Target, a DUF504 domain-containing protein from Nitrososphaerota: MARKGRLEEIFSKALYADDAALYSVSYRDFENIVEVSLPEFVSLSENLQVIPQNRIVLVKKGNQILYRKHGY

Starting antibody Fv: VH: EVKLDETGGGLVQPGRPMKLSCVASGFDFNMLLLNWVRQSPEKGLEWVAQIKAKLLGSETYYSDSVKGRFTISRDDSKSSVYLQMNNLRAEDMGIYYCTSLVNAKTYWGQGTLVTVSA VL: DVVMTQTPLSLPVSLGDQASISCRSSQSVNEDEPLNLFHWYLQKPGQSPKLLIYKISNRFSGVPDRFSGSGSGTDFTLKISRVEAEDLGVYFCSQLLQPIETFGGGTKLEIK

Folding the sequences together gives this model.
């Protein structure tokens, strides 16, 4: 099961200790799953009410899956 | 590539407040973790406070020497970070730098001098 | 609390010399941890500190290849293969161990 604490740890490392451009975030937008880079996700999420973290279904670094929401 | 520009320093008497400001440019401010770091002859470089990106809840942290007296805040719409300093003491004197962290790299402003004198 | 110990405090050199600066941390640096990073900074006269080497050995943009960082665990070294006049100033090591960045006391690189 993925938890908010795990996502926060992944994002903290990606933004501050690694290269954020190597990470992608997949999130649910109504009926679709949308994949964007982490920098693009941050730009979209400047207002957290638009894309709540519970809509995040997948986070990757390159091909490595770092987070997968249960059921995806 | 991140450029930081501090303002607000000057002369202040002990016990009085002062507010520092820092404007960032050249990078997406929303990605930045921001700090205040001060430099004095007696203590060298000393971390003061930190605020994380909005994606990480804009969590704040303070050194023990300033807890309860200083407040860091950010205004992402103005690409700015602030340090409200209350009840200033002589040991708070120094050059205050705004710093940012992103992609393992740190960026520093030019600093603003805070002088605490009777 | 992290304690960073830098040696030497002052390093007089002639132009063209190799210079070596050591830094020891009381806490091991581990890049597998989310935010436990080791950096080097240069503060030139009249300027703020500027990033020189990040994550032990990576040169920041625009830093010449005569600068190299190395080390692991608690012991780290910055080397300058051929010192030039623009290299003078104070060198600081740091460990960023979330949320605190702790700095060494500095090494002043001076031309004889």

The site was a largely helical surface where the target's Y16 and the hydrophobic F11, L15, F41 and V42 lay near the acidic E8, D18 and D19. The starting Fv engaged it mainly through its three heavy-chain CDRs. Binder residues are marked VH or VL and numbered sequentially along each chain; unmarked residues belong to the target. All structures and binding effects were computational estimates, and none was checked by experiment.

## Variant 1

VH L55→S/L101→I/V102→S was predicted to bind much more weakly than the start. VH L55 had rested against F11 and F41, and VH L101 against Y16. Serine would cover little of that hydrophobic surface, but no reliable complex emerged to show which mutation mattered.

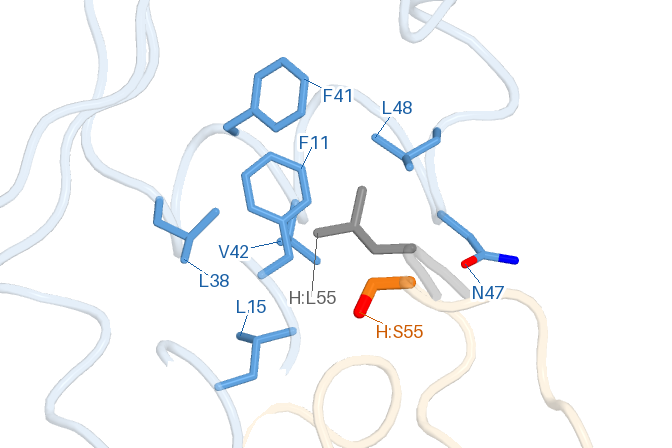
VH L55→S near target F11, F41 and V42, with the old side chain gray, the new one orange and target residues blue. Throughout, dashed lines are the polar contacts of just the one model drawn; some don't hold up in repeat predictions, and the text doesn't count them.

## Variant 2

With VH L33→I/A104→T, predicted affinity was far lower. Both original residues contacted Y16, VH A104 through a backbone hydrogen bond. Branching close to the main chain may have crowded this region, although the placement was too uncertain to tell.

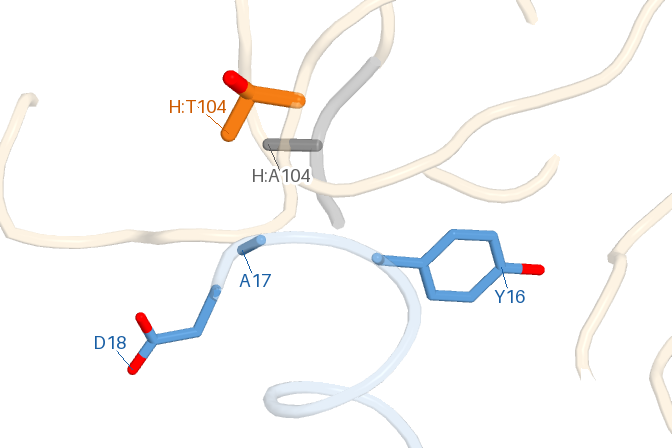
VH A104→T beside target Y16, A17 and D18.

## Variant 3

VH L32→F/L56→D with VL P34→W gave much weaker predicted binding and no dependable structure. VH L32 and VL P34 had only grazed the target, whereas VH L56 had lain against E8, S12 and Y16. Aspartate there might have been repelled by E8.

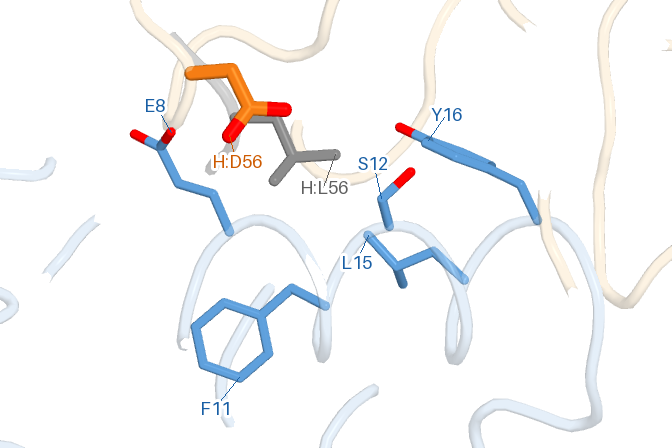
VH L56→D, superposed on the earlier pose, near target E8, S12 and Y16.

## Variant 4

Predicted affinity fell sharply for VH L33→N/L55→W with VL P34→D. The mutations replaced leucines that had contacted Y16, F11 and F41, but the model could not settle on an orientation, leaving the cause unresolved.

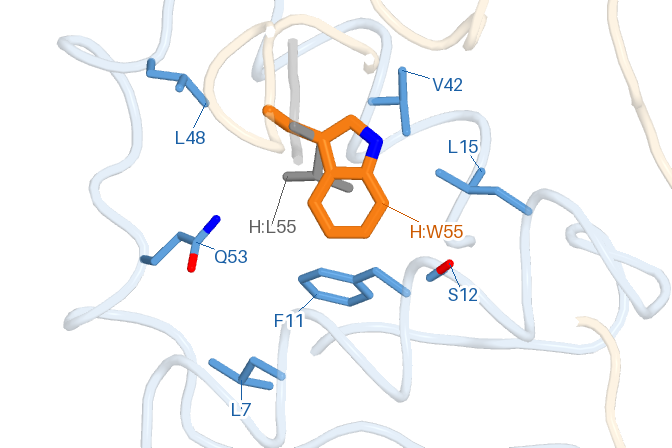
VH L55→W, superposed on the earlier pose, near target F11, L15 and V42.

## Variant 5

VH D28→P/L33→Y/N103→D was predicted to bind far more weakly. VH N103 had hydrogen-bonded to the backbones of L15 and A20; the aspartate bonded to Y16 and D19 instead, with its charge close to D18 and D19, a probable source of repulsion. VH Y33 gained a bond to S12, but VH A53 and VH L56 lost hold of Y16.

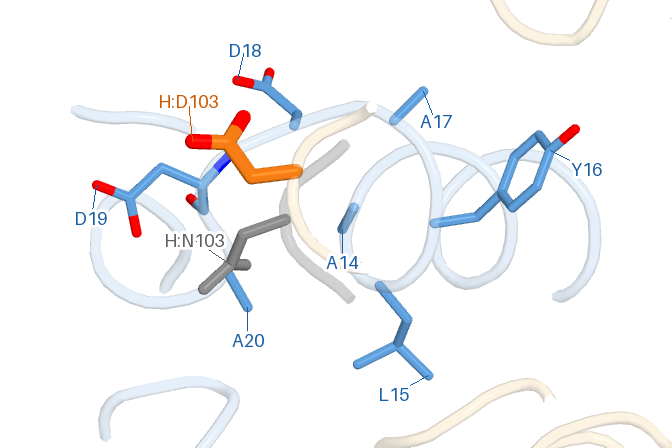
VH N103→D near target L15, D18, D19 and A20.

## Variant 6

VH K54→L/L55→F was predicted to bind more tightly and became the working design. VH 54 exchanged its contacts with E46 for packing against N47. VH F55 kept the leucine's partners, F11 and F41, added L38, V42, N47 and L48, and formed a backbone hydrogen bond to N47. The ring plausibly filled this hydrophobic pocket more completely, though the two mutations were not separated.

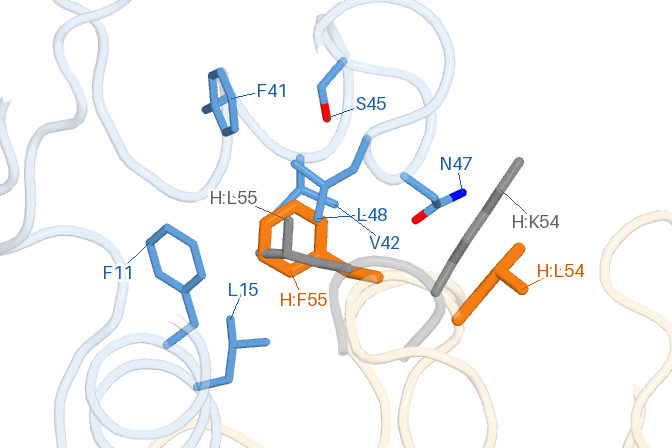
VH K54→L/L55→F among target F11, F41, V42, N47 and L48.

## Variant 7

VH L33→K with VL D32→N had far lower predicted affinity than the new working design. VL 32 had no lasting contact in either form. VH 33 left Y16 for a salt bridge with E31 and a hydrogen bond to N32, both outside the site, suggesting that the Fv had shifted.

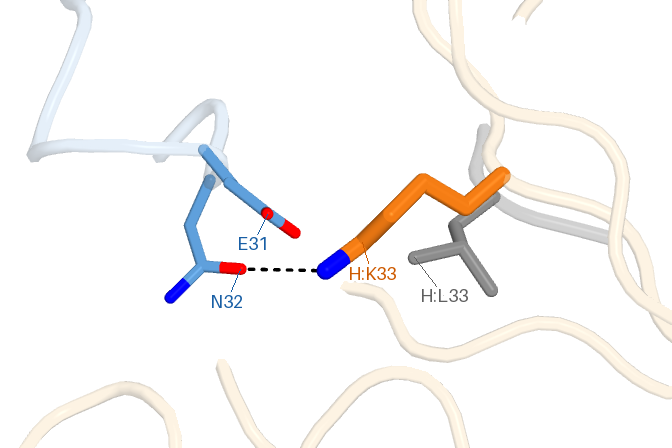
VH L33→K near target E31 and N32, with the earlier binder superposed on the new pose.

## Variant 8

For VH L101→V/N103→F/A104→S, predicted affinity was lower. VH V101 and VH S104 preserved the earlier contacts. VH F103 packed against L15, D19 and A20 but lacked the asparagine's hydrogen bond to the A20 backbone, which the added packing perhaps could not replace.

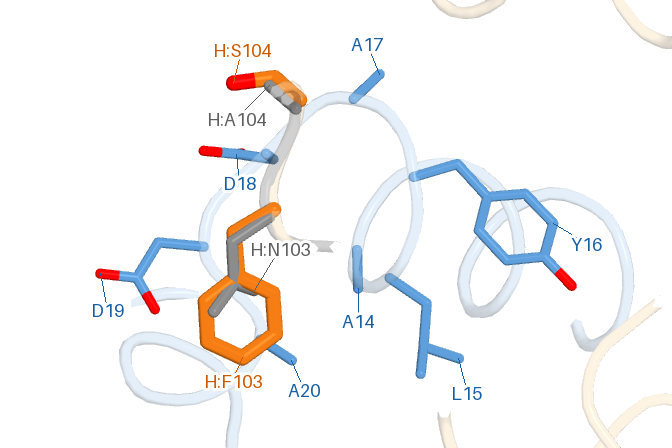
VH N103→F/A104→S along target L15, Y16, A17, D19 and A20.

## Variant 9

VH L33→N/L101→M was predicted to bind more weakly. Both new side chains still touched Y16, but their surroundings changed: VH M31 gained a backbone bond to Y16 while losing L15 and P39, and VH A53 lost its bond to Y16. The leucines may have seated the neighboring loops better.

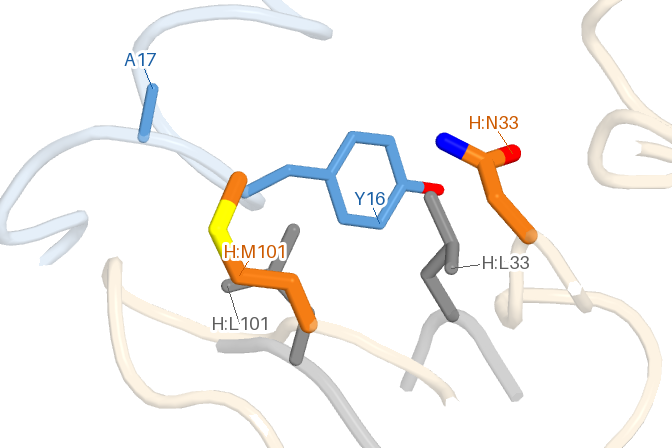
VH L33→N/L101→M around target Y16 and A17.

## Variant 10

VH L54→F with VL E31→M lowered predicted affinity. The phenylalanine reached only N47, as leucine had. VL 31 lost a marginal contact with K13, possibly with some charge attraction, and VH L56 no longer packed against F11.

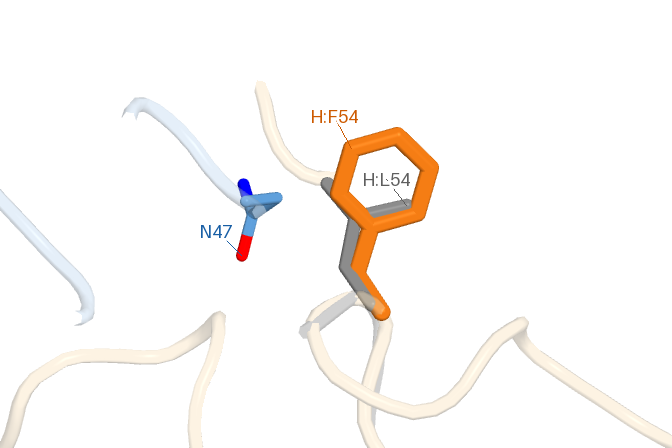
VH L54→F beside target N47.

## Variant 11

Weaker binding was predicted for VH N103→Y/A104→G. The tyrosine spread over L15, D18, D19 and A20 but gave up the hydrogen bond to A20. Glycine kept the backbone bond to Y16 yet had no methyl group to rest on A17. Either loss could have contributed.

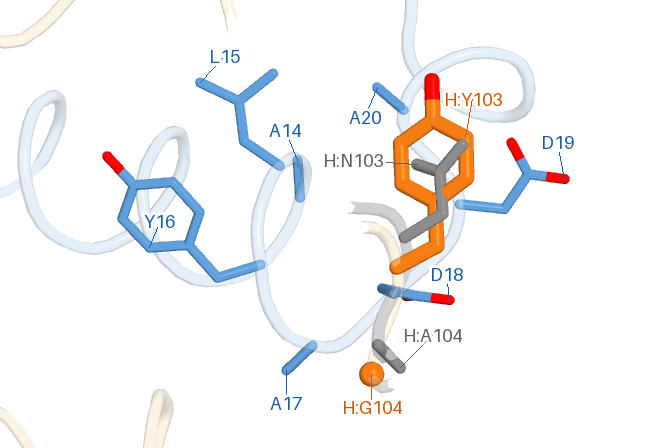
VH N103→Y/A104→G along target L15, Y16, A17, D18, D19 and A20.

## Variant 12

VH N30→S/M31→L/V102→L raised predicted affinity, and all three mutations entered the working design. VH S30 largely withdrew from N47. VH L31 retained P39 and V42, released L15 and gained a backbone hydrogen bond to Y16. The longer VH L102 packed against L15, which valine had only brushed, so the two leucines appeared to share the hydrophobic surface between them.

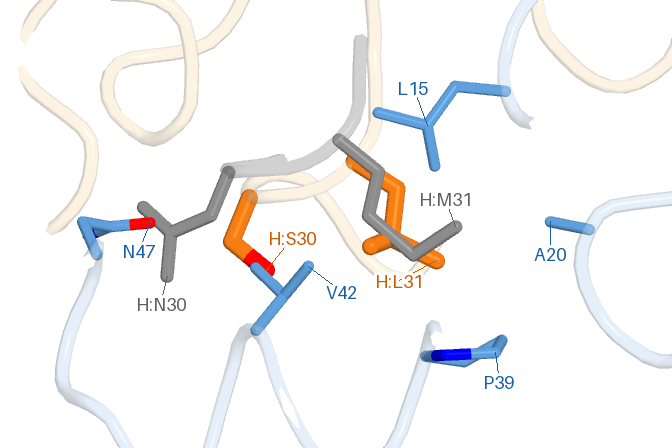
VH N30→S/M31→L near target L15, P39, V42 and N47.

## Variant 13

VH F55→W/L56→G/L101→I was predicted to bind more weakly than this updated design. Tryptophan reached E8, S12 and L15 and hydrogen-bonded to Y16, but lost L38 and F41, perhaps being too bulky to sit as phenylalanine had. Glycine removed the packing of VH L56 against S12, L15 and Y16, while VH I101 stayed on Y16.

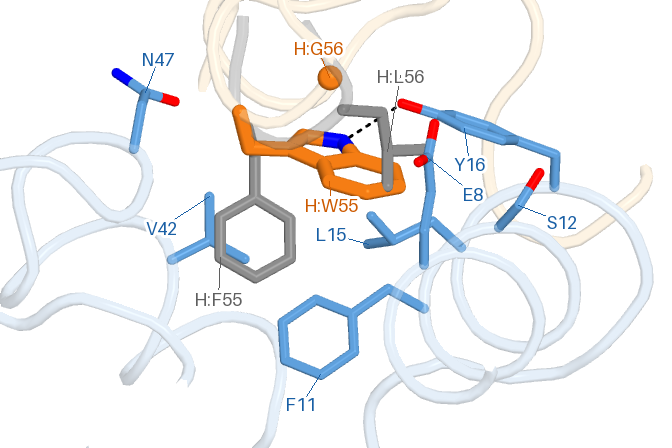
VH F55→W/L56→G near target E8, F11, S12, L15 and Y16.

## Variant 14

Predicted affinity dropped with VH S30→F/F55→L. VH F30 gained packing against V42, S43 and E46, but the smaller VH L55 lost L38, N47 and L48, and VH D76 came close to the like-charged E46. New contacts at the rim apparently did not offset these changes.

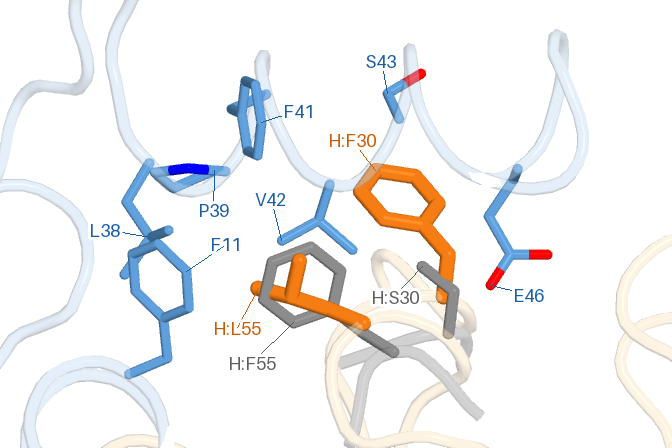
VH S30→F/F55→L near target F11, L38, V42, S43 and E46.

## Variant 15

VH L33→I/L101→I was predicted to bind much more weakly. Both isoleucines still contacted Y16, though VH L31 lost its backbone bond to that residue. The contacts did not account for so large an effect; side-chain shape may have mattered.

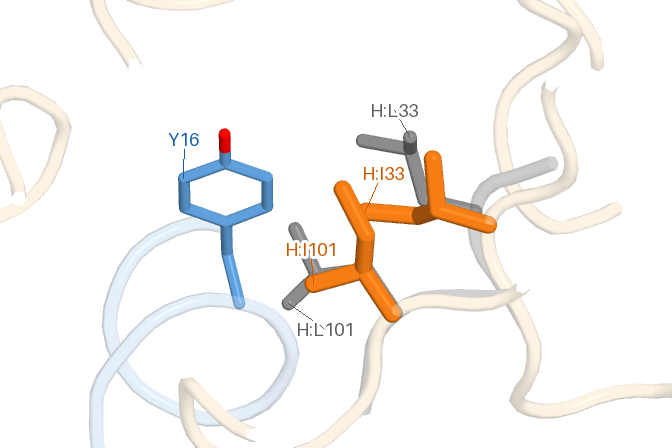
VH L33→I/L101→I around target Y16.

## Variant 16

VH L54→F/F55→N/L101→Y gave far lower predicted affinity, with no trustworthy binding geometry. A small polar residue would poorly replace VH F55 in its pocket, and tyrosine might have crowded Y16, but neither explanation could be checked.

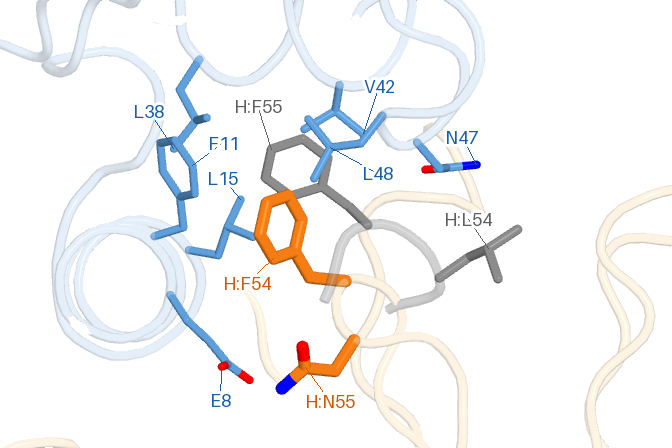
VH L54→F/F55→N, superposed on the earlier pose, near target F11, L38, V42, N47 and L48.

## Variant 17

VH G57→N with VL L35→I was predicted to bind more tightly, and the working design took up both mutations. VL I35 kept Y16 and A17 and extended to S12 and K13, while VH N57 only skimmed E8. VH K52 gained a hydrogen bond to S12 as VH F55 lost its bond to N47. Broader coverage of the helix was a plausible reason for the gain.

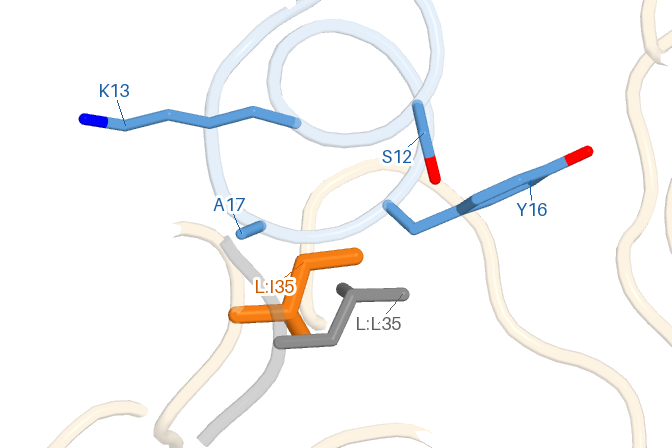
VL L35→I against target S12, K13, Y16 and A17.

## Variant 18

With VH F55→L/L102→V, predicted affinity was far lower. These reversions left VH 55 packing against only F11 and L48, and VH 102 scarcely reaching L15. The hydrogen bonds from VH L31 to Y16 and VH K52 to S12 also vanished, consistent with the larger side chains jointly steadying the interface.

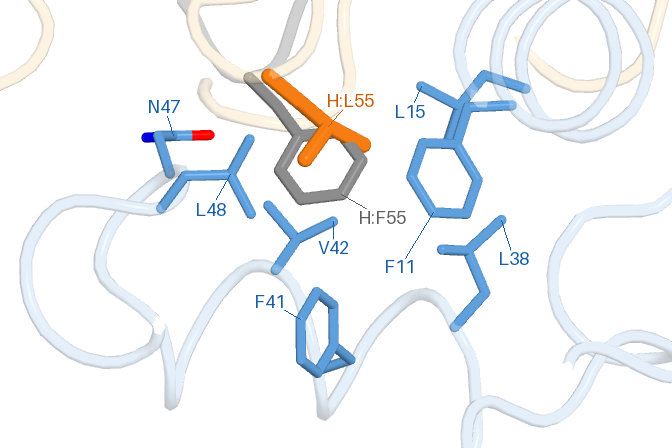
VH F55→L among target F11, L38, F41, V42, N47 and L48.

## The resulting design

Variant 17 was the best overall, with a confidently modeled interface and far higher predicted affinity than the start. It carried VH N30→S/M31→L/K54→L/L55→F/G57→N/V102→L and VL L35→I.

Final sequence: VH: EVKLDETGGGLVQPGRPMKLSCVASGFDFSLLLLNWVRQSPEKGLEWVAQIKALFLNSETYYSDSVKGRFTISRDDSKSSVYLQMNNLRAEDMGIYYCTSLLNAKTYWGQGTLVTVSA VL: DVVMTQTPLSLPVSLGDQASISCRSSQSVNEDEPINLFHWYLQKPGQSPKLLIYKISNRFSGVPDRFSGSGSGTDFTLKISRVEAEDLGVYFCSQLLQPIETFGGGTKLEIK

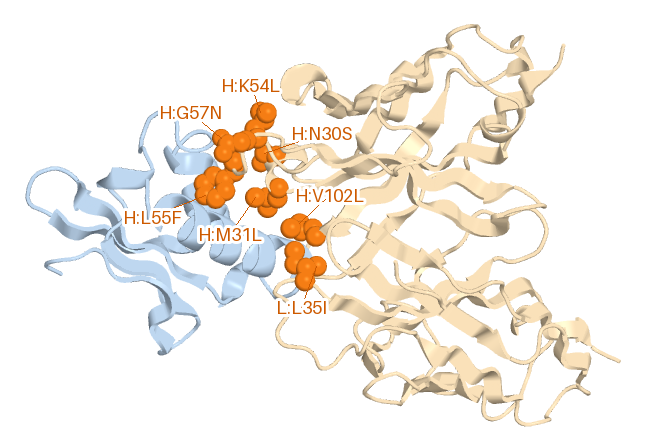
The final complex, with the target pale blue, the binder pale orange and side chains differing from the start as orange spheres.

Because mutations were always combined, preferences at single positions remained inferences. The predictions favored phenylalanine at VH 55, in the pocket lined by F11, L38, F41, V42 and L48, with leucine at VH 54 against N47. They favored aliphatic cover nearby: leucines at VH 33, 56 and 101 around Y16, at VH 31 on P39 and V42, and at VH 102 on L15, plus isoleucine at VL 35 along the helix. VH N103 and VH A104 suited the backbone from L15 to A20, with which they formed hydrogen bonds.

The predictions disfavored designs that replaced VH L33 or VH L101, even with isoleucine, or put smaller residues or tryptophan at VH 55. The same held for aromatics at VH 103 and for aspartate at VH 56 or VH 103, beside the target's own acidic residues.